# Reading a nanobody's interface with a signal recognition particle protein

The surface this nanobody covers is built mostly of helices, with contributions from strands and loops. It is rich in methionines and aromatic rings, interspersed with charged side chains. The target is a protein annotated as RNA signal recognition particle, possibly a single domain of it.

Target sequence: MDYVDLFALPLPKKNLAKYRRTAQIFARVIKEFGAVEYREFVGDDLHPKGMTPFTKNIKLKKGEVLVCAYIVYPSRAGRDRGNKKMMADPRMKKMMEEMSKKPLFDVKRMLYGGFKTIVRM

Starting nanobody: EVQLVESGGGLVQPGGSLTLSCAASGFTGPFEFMAWYRQAPGKKRELVAGILIDGSTFYADSVKGRFTISRDNAKNSVYLQMNSLRAEDTAVYYCAAAEYVGMFGLSLGYWGQGTLVTVSS

The predicted pose of the binder on its target:
Amino acid sequence: MDYVDLFALPLPKKNLAKYRRTAQIFARVIKEFGAVEYREFVGDDLHPKGMTPFTKNIKLKKGEVLVCAYIVYPSRAGRDRGNKKMMADPRMKKMMEEMSKKPLFDVKRMLYGGFKTIVRM
Amino acid sequence: EVQLVESGGGLVQPGGSLTLSCAASGFTGPFEFMAWYRQAPGKKRELVAGILIDGSTFYADSVKGRFTISRDNAKNSVYLQMNSLRAEDTAVYYCAAAEYVGMFGLSLGYWGQGTLVTVSS
């Protein structure tokens, strides 16, 4: 069964274009290191009546949007190996350098976790 | 609980040298990324140097050739050798550390309290 990393993060709207460009590079790197699917989503309909909204746990500041993403791997073991190996990739090192110099979003406010697949169509 | 403690700050004349040290406690494995940041009065905190677990480094343009970052994974420590110091290097220097996060690589969730470096006659 495949394995999924899920992310939710607040993103300043002013950084959206740079975020997309960075994510496109990231997509190529993770595909080479074993990811089989990757998508990024900007929140749109986040306050449905009668339900707990996503923004209860990620409270957006003025000028921010909610971004969710997922990465699919064939297995937990493949995900762990791929993540470890890709840290040596020059494109990955460049992304880490840029994020450390000028973060596109506040990483401390990101939700992140790994999930086992229980249903697949 | 993870704690980062900086040491080695002080007063030094222009052209002098200083070595900063940072020791981590409460975390048993080496961090994927460790870094030095600095903040001068009235300025934003900025990256000075970063070092990955494999020894790869990056530097702010303003310190290239003058500063050297290094780490000791067994002691879970990071060091900054500062040579040819200038008045504009005066700042509070902060140690930072990150565990790997699979979205663009960095969490930067751990920070020290800072150590003051003053470069003046």

Nothing here is measured in a lab: the structures are predicted, and each effect is judged by how a model rates the interface. Every step changes the parent sequence, meaning the best nanobody so far. Numbering runs sequentially along each chain, and residues are the binder's unless assigned to the target.

## Trp100 and Leu101

Q: What happens in CDR3 with tryptophan in place of Tyr100 and leucine in place of Val101?

A: Predicted binding is essentially unchanged, and the parent sequence stays. Tyr100 rests on target Asn83, Met86 and Met87, whereas tryptophan only grazes Asn83. Leucine gives up valine's contacts with target Met110 and Tyr112. The contacts do not explain why these losses cost so little.

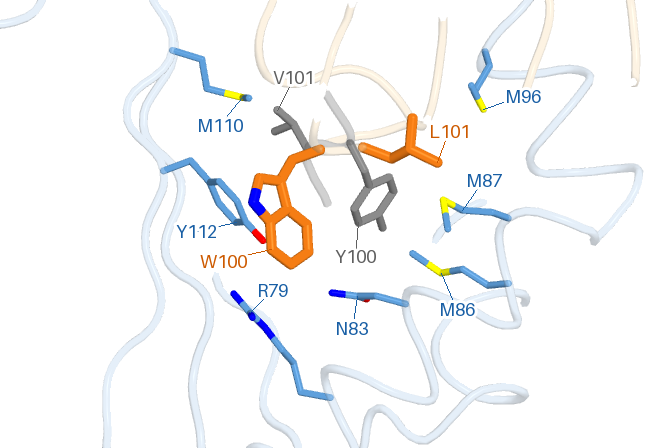
Trp100 and Leu101 (orange) replace the old side chains (gray) near target Asn83, Met87 and Tyr112 (blue). Here and below, any dashes link polar atoms that lie close in one sampled model; the text counts only contacts that most of the models share.

## Asp109

Q: How does aspartate in place of Gly109 fare?

A: Computed binding goes down, so the change is dropped. Glycine brushes target Lys108, but aspartate finds no stable partner. Framework Arg45 now lies near that lysine, while Tyr37 and Leu47 lose contacts with target Ser100 and Lys101, respectively. Charge repulsion and disturbed packing may both contribute.

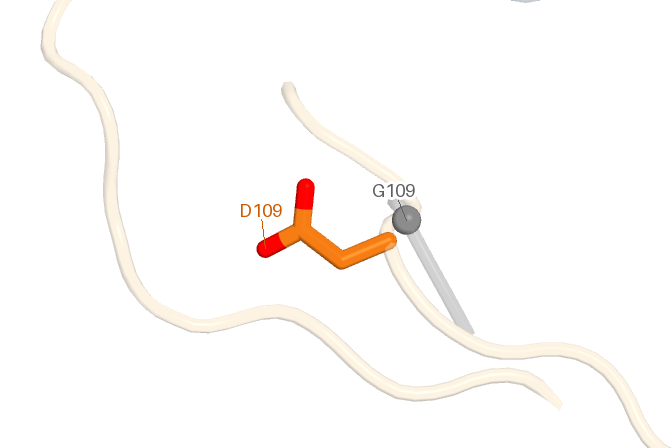
Asp109 is shown with the old binder laid onto the new pose.

## His58, Tyr103 and Phe106

Q: What about histidine in place of Phe58, tyrosine in place of Met103 and phenylalanine in place of Leu106?

A: This design scores far below the parent sequence and is discarded. Originally, Phe58 meets target Glu97, Met103 meets target Phe7, Ala69 and Met110, and Leu106 meets target Met96. The variant cannot be placed reliably. Bulkier CDR3 residues might crowd the site, but no single change can be blamed.

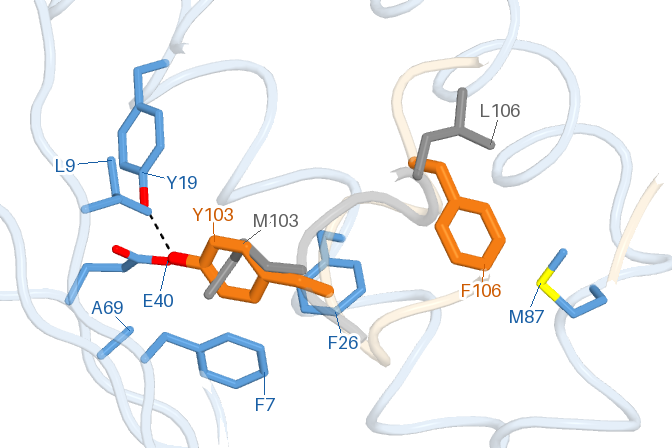
Tyr103 and Phe106 appear with target Phe7, Tyr19 and Phe26.

## Gly103, Pro104 and Ile106

Q: Suppose CDR3 has glycine in place of Met103, proline in place of Phe104 and isoleucine in place of Leu106?

A: It is predicted to bind more weakly, and the parent sequence stands. Phe104 nestles among target Tyr19, Thr22, Ala23, Phe26 and Met95; proline keeps only Tyr19 and Phe26. Glycine surrenders methionine's packing, while isoleucine still reaches target Met96. A less well filled hydrophobic site is a plausible cause.

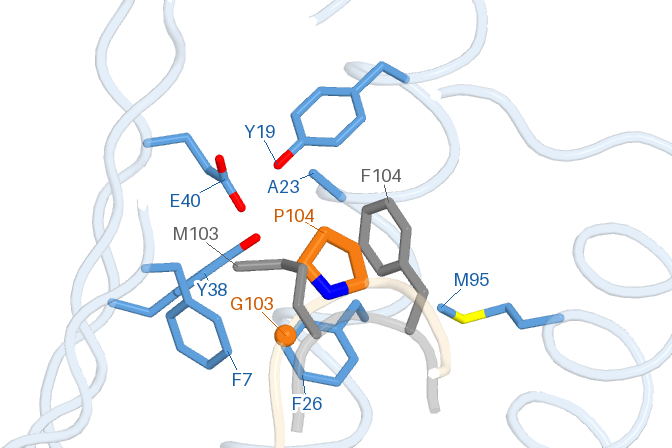
Pro104 and Gly103 are drawn with target Phe7, Tyr19 and Phe26.

## Phe52

Q: In CDR2, what does phenylalanine in place of Leu52 do?

A: Computed binding goes up, making this the parent sequence. Both side chains lie against target Lys93 and Met96, but the broad ring probably covers their flexible chains better. Elsewhere, Phe58 gains contact with target Ser100, while some contacts disappear, including Tyr37's hydrogen bond to that serine's backbone.

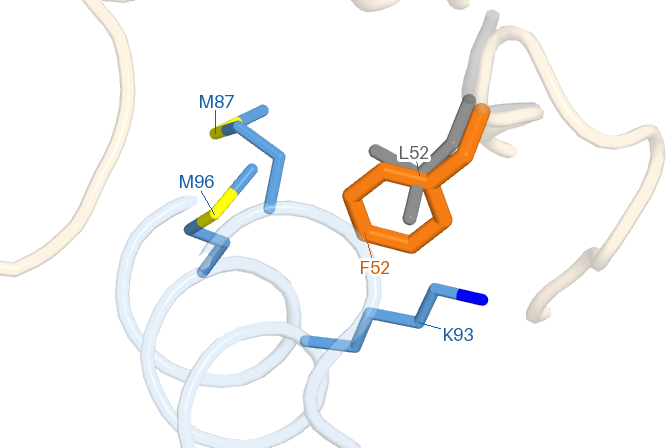
Phe52 replaces leucine beside target Met87, Lys93 and Met96.

## Leu52 and Arg107

Q: What follows from leucine in place of Phe52, together with arginine in place of Ser107?

A: Predicted binding is reduced, so neither is kept. Leucine still meets target Lys93 and Met96, but Phe58 leaves target Ser100. Arginine, like serine, only skims target Val107. Undoing the previous step is the likeliest explanation, although arginine's own effect is unknown.

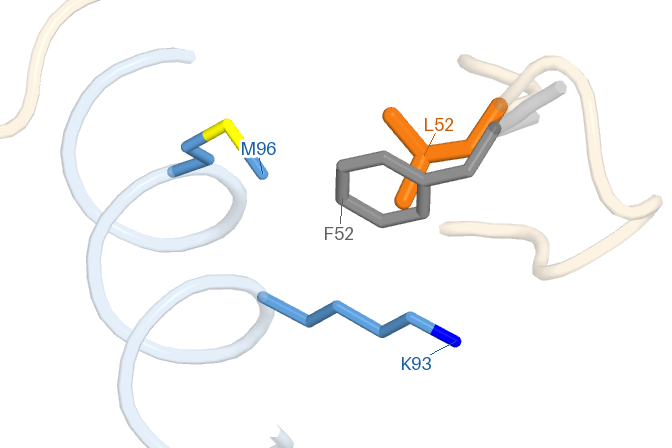
Leu52 replaces phenylalanine beside target Lys93 and Met96.

## Asn59 and Ala101

Q: How about asparagine in place of Tyr59 and alanine in place of Val101?

A: Computed binding holds about level, and the parent sequence remains. Position 59 hydrogen-bonds to target Lys101 either way; the bond involves backbone, which may explain the tolerance. Alanine loses a backbone hydrogen bond with target Tyr112 and just brushes target Met87.

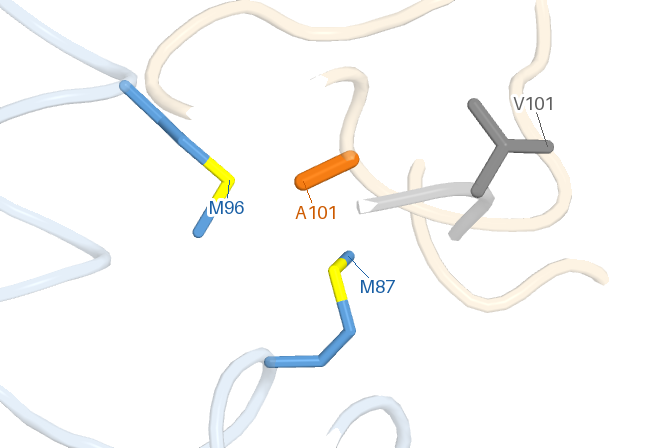
Ala101 appears with target Met87 and Met96, the old binder overlaid on the new pose.

## Trp33 and Leu104

Q: What comes of tryptophan in place of Phe33, in CDR1, and leucine in place of Phe104?

A: Computed binding goes down sharply, and both are dropped. Phe33 grazes target Ser100, whereas tryptophan leans on target Met96. Leucine keeps target Tyr19, Thr22 and Phe26 and adds Met95, but loses target Ala23, Met99 and Phe105. This aromatic pocket may prefer a ring, though tryptophan could share the blame.

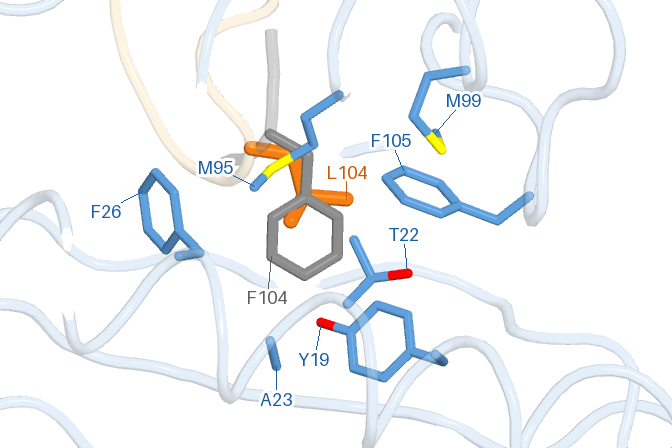
Leu104 sits among target Tyr19, Thr22, Phe26 and Met95.

## Arg58 and Ile105

Q: What would you expect from arginine in place of Phe58 and isoleucine in place of Gly105?

A: The pair is predicted to weaken binding and is set aside. Arginine adds a salt bridge to target Glu97, and isoleucine reaches target Phe105, Val107 and Met110, which glycine does not. However, the pose shifts: Leu47 leaves target Ser100 and Lys101, and Phe52 leaves target Met96. Those losses may outweigh the local gains.

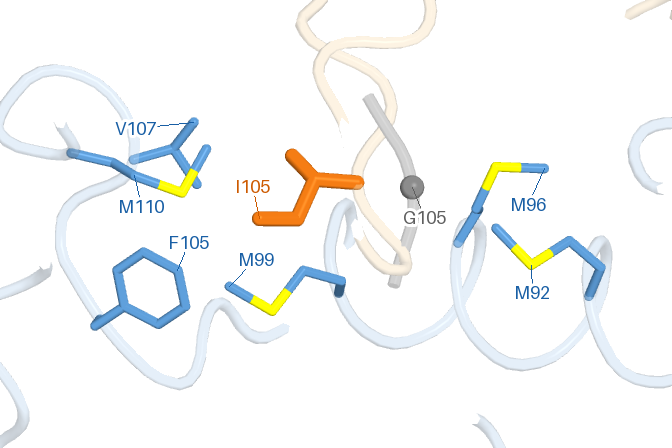
Ile105 is shown near target Phe105, Val107 and Met110.

## Lys54 and Val104

Q: And lysine in place of Asp54, with valine in place of Phe104?

A: Predicted binding is greatly reduced, and the parent sequence stays. No dependable pose emerges. Asp54 forms a salt bridge with target Lys93, which lysine would presumably repel, and valine is probably too small for Phe104's pocket. Either could be responsible.

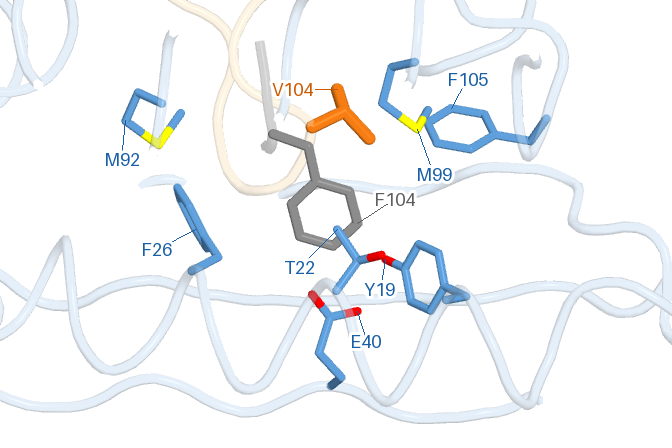
Val104 is drawn with target Tyr19, Thr22 and Phe26.

## Gly103, Phe105 and Pro108

Q: What happens with glycine in place of Met103, phenylalanine in place of Gly105 and proline in place of Leu108?

A: This design is predicted to bind more tightly and becomes the parent sequence. Position 103 loosens its contact with target Phe7 and Phe26, but the new ring at 105 settles against target Phe7, Met99, Phe105, Val107 and Met110. Proline meets target Val107 and Lys108, where leucine has no lasting partner. Moving bulk along the loop may fill the site better, though the changes are not tested separately.

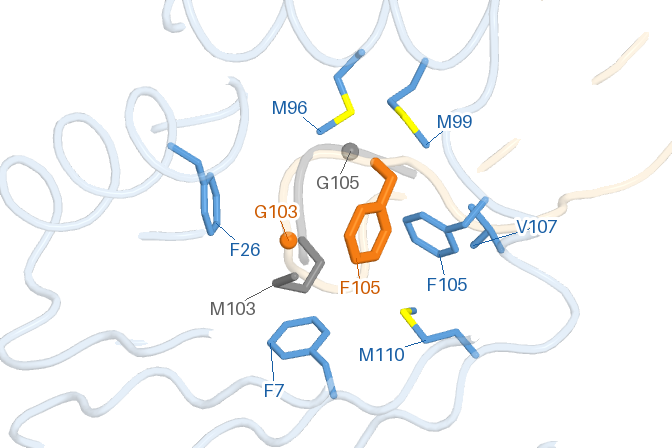
Gly103 and Phe105 appear with target Phe7, Met99, Phe105 and Met110.

## Gln54, Asp104 and Phe107

Q: What is the effect of glutamine in place of Asp54, aspartate in place of Phe104 and phenylalanine in place of Ser107?

A: The variant scores far below the parent sequence and is discarded. Its placement is uncertain. Glutamine removes the charge that pairs with target Lys93, and aspartate would be costly to bury in a hydrophobic pocket. Ser107 only skims target Val107, so the ring's role there is unclear.

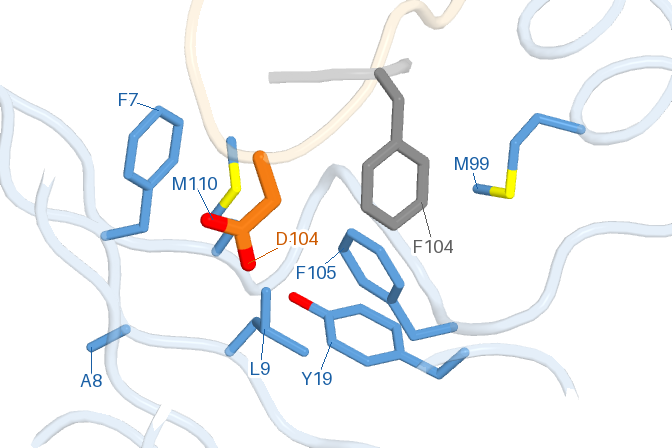
The Asp104 variant is laid onto the earlier pose, with target Phe7, Tyr19 and Met99.

## Leu52, Met103 and Gly105

Q: Where do leucine in place of Phe52, methionine in place of Gly103 and glycine in place of Phe105 lead?

A: Computed binding goes down steeply, and none is kept. Leucine loses target Met87, and glycine forfeits all the ring's contacts. Methionine reaches target Tyr19 and Phe26, apparently without compensating. Only Pro108 distinguishes this variant from the start, so proline alone does not sustain the predicted gains.

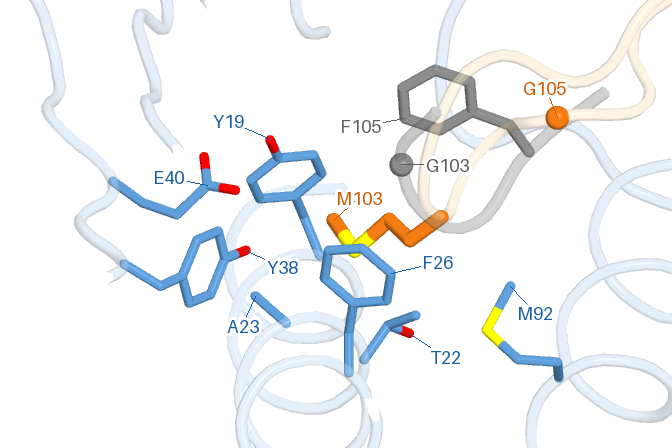
Met103 and Gly105 are shown with target Tyr19, Phe26 and Met92.

## Arg98 and Ile101

Q: How do arginine in place of Ala98 and isoleucine in place of Val101 fare?

A: Predicted binding is about the same, so the parent sequence continues. Arginine brushes target Ser100, where alanine has no partner. Isoleucine keeps the backbone hydrogen bond with target Tyr112 and rests on target Met110. Gains and losses elsewhere may cancel: Phe105 adds target Leu9 and Tyr19, for example, while Phe52 loses target Met87.

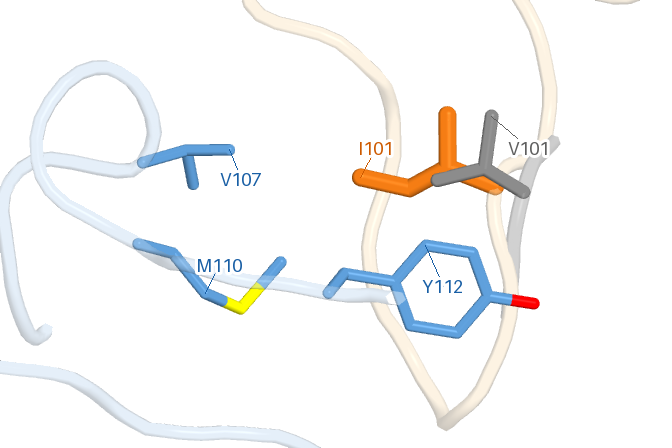
Ile101 is drawn with target Val107, Met110 and Tyr112.

## Ile32 and Leu100

Q: What about isoleucine in place of Glu32 and leucine in place of Tyr100?

A: Together they are predicted to weaken binding and are dropped. Position 32 touches target Met87 either way. Tyr100 spans target Asn83, Met86, Met87, Met92 and Met96, but leucine retains only Asn83 and Met87. Aromatic rings pair well with methionine, so losing this one plausibly contributes.

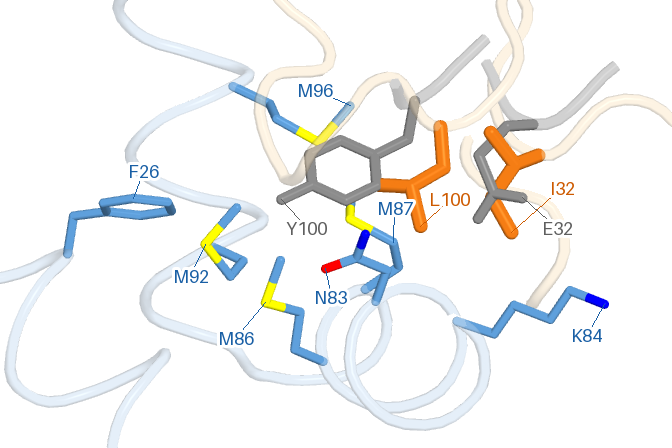
Leu100 and Ile32 appear with target Asn83, Met86 and Met87.

## Asp32 and Lys98

Q: What results from aspartate in place of Glu32 and lysine in place of Ala98?

A: Predicted binding is improved, and both changes are kept. The shorter aspartate only grazes target Met87, on which glutamate rests, and lysine, like alanine, makes no consistent target contact. Phe104 and Phe105 lose target Met99 and Val107, respectively. The contacts do not explain this gain.

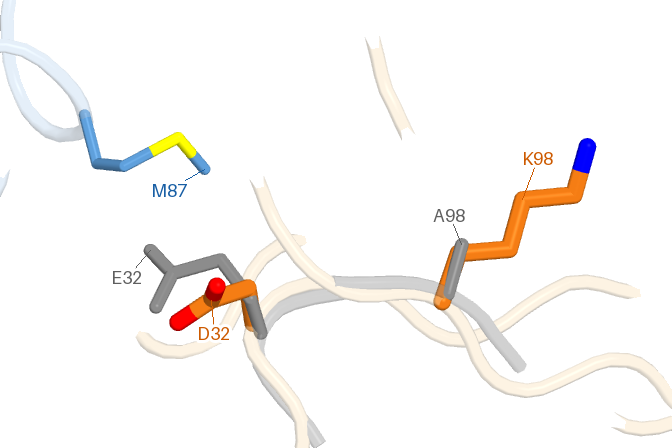
Asp32 and Lys98 are shown with target Met87.

## The resulting nanobody

The best design carries Asp32, Phe52, Lys98, Gly103, Phe105 and Pro108. It scores far above the start, and its interface is predicted with confidence.

Final sequence: EVQLVESGGGLVQPGGSLTLSCAASGFTGPFDFMAWYRQAPGKKRELVAGIFIDGSTFYADSVKGRFTISRDNAKNSVYLQMNSLRAEDTAVYYCAAKEYVGGFFLSPGYWGQGTLVTVSS

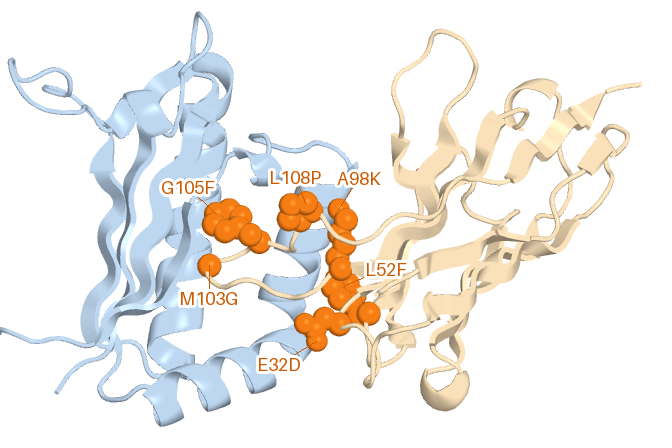
The whole complex shows the target in pale blue, the binder in pale orange and the changed side chains as orange spheres.

## What this target wants

The predictions favor aromatic rings in CDR3: Tyr100 on the target's methionine cluster, Phe104 against target Tyr19 and Phe26, and Phe105 against target Phe7, Met99 and Met110. Glycine at 103 accompanies them, while hydrophobic Leu106 and Pro108 cover target Met96 and Val107.

In CDR2, they favor phenylalanine over leucine at 52, the only improvement traced to a single change. The best design also keeps acidic Asp54 and polar Ser56 facing target Lys93, Phe58 on target Glu97, and framework Leu47 on target Ser100 and Lys101. Positions 59 and 101 appear tolerant, and Asp32 with Lys98 is favored for unclear reasons.

The predictions disfavor aspartate at 109. They also disfavor every variant lacking the aromatic ring at 100 or 104, the phenylalanine at 58 or the acid at 54, although those changes always come with others.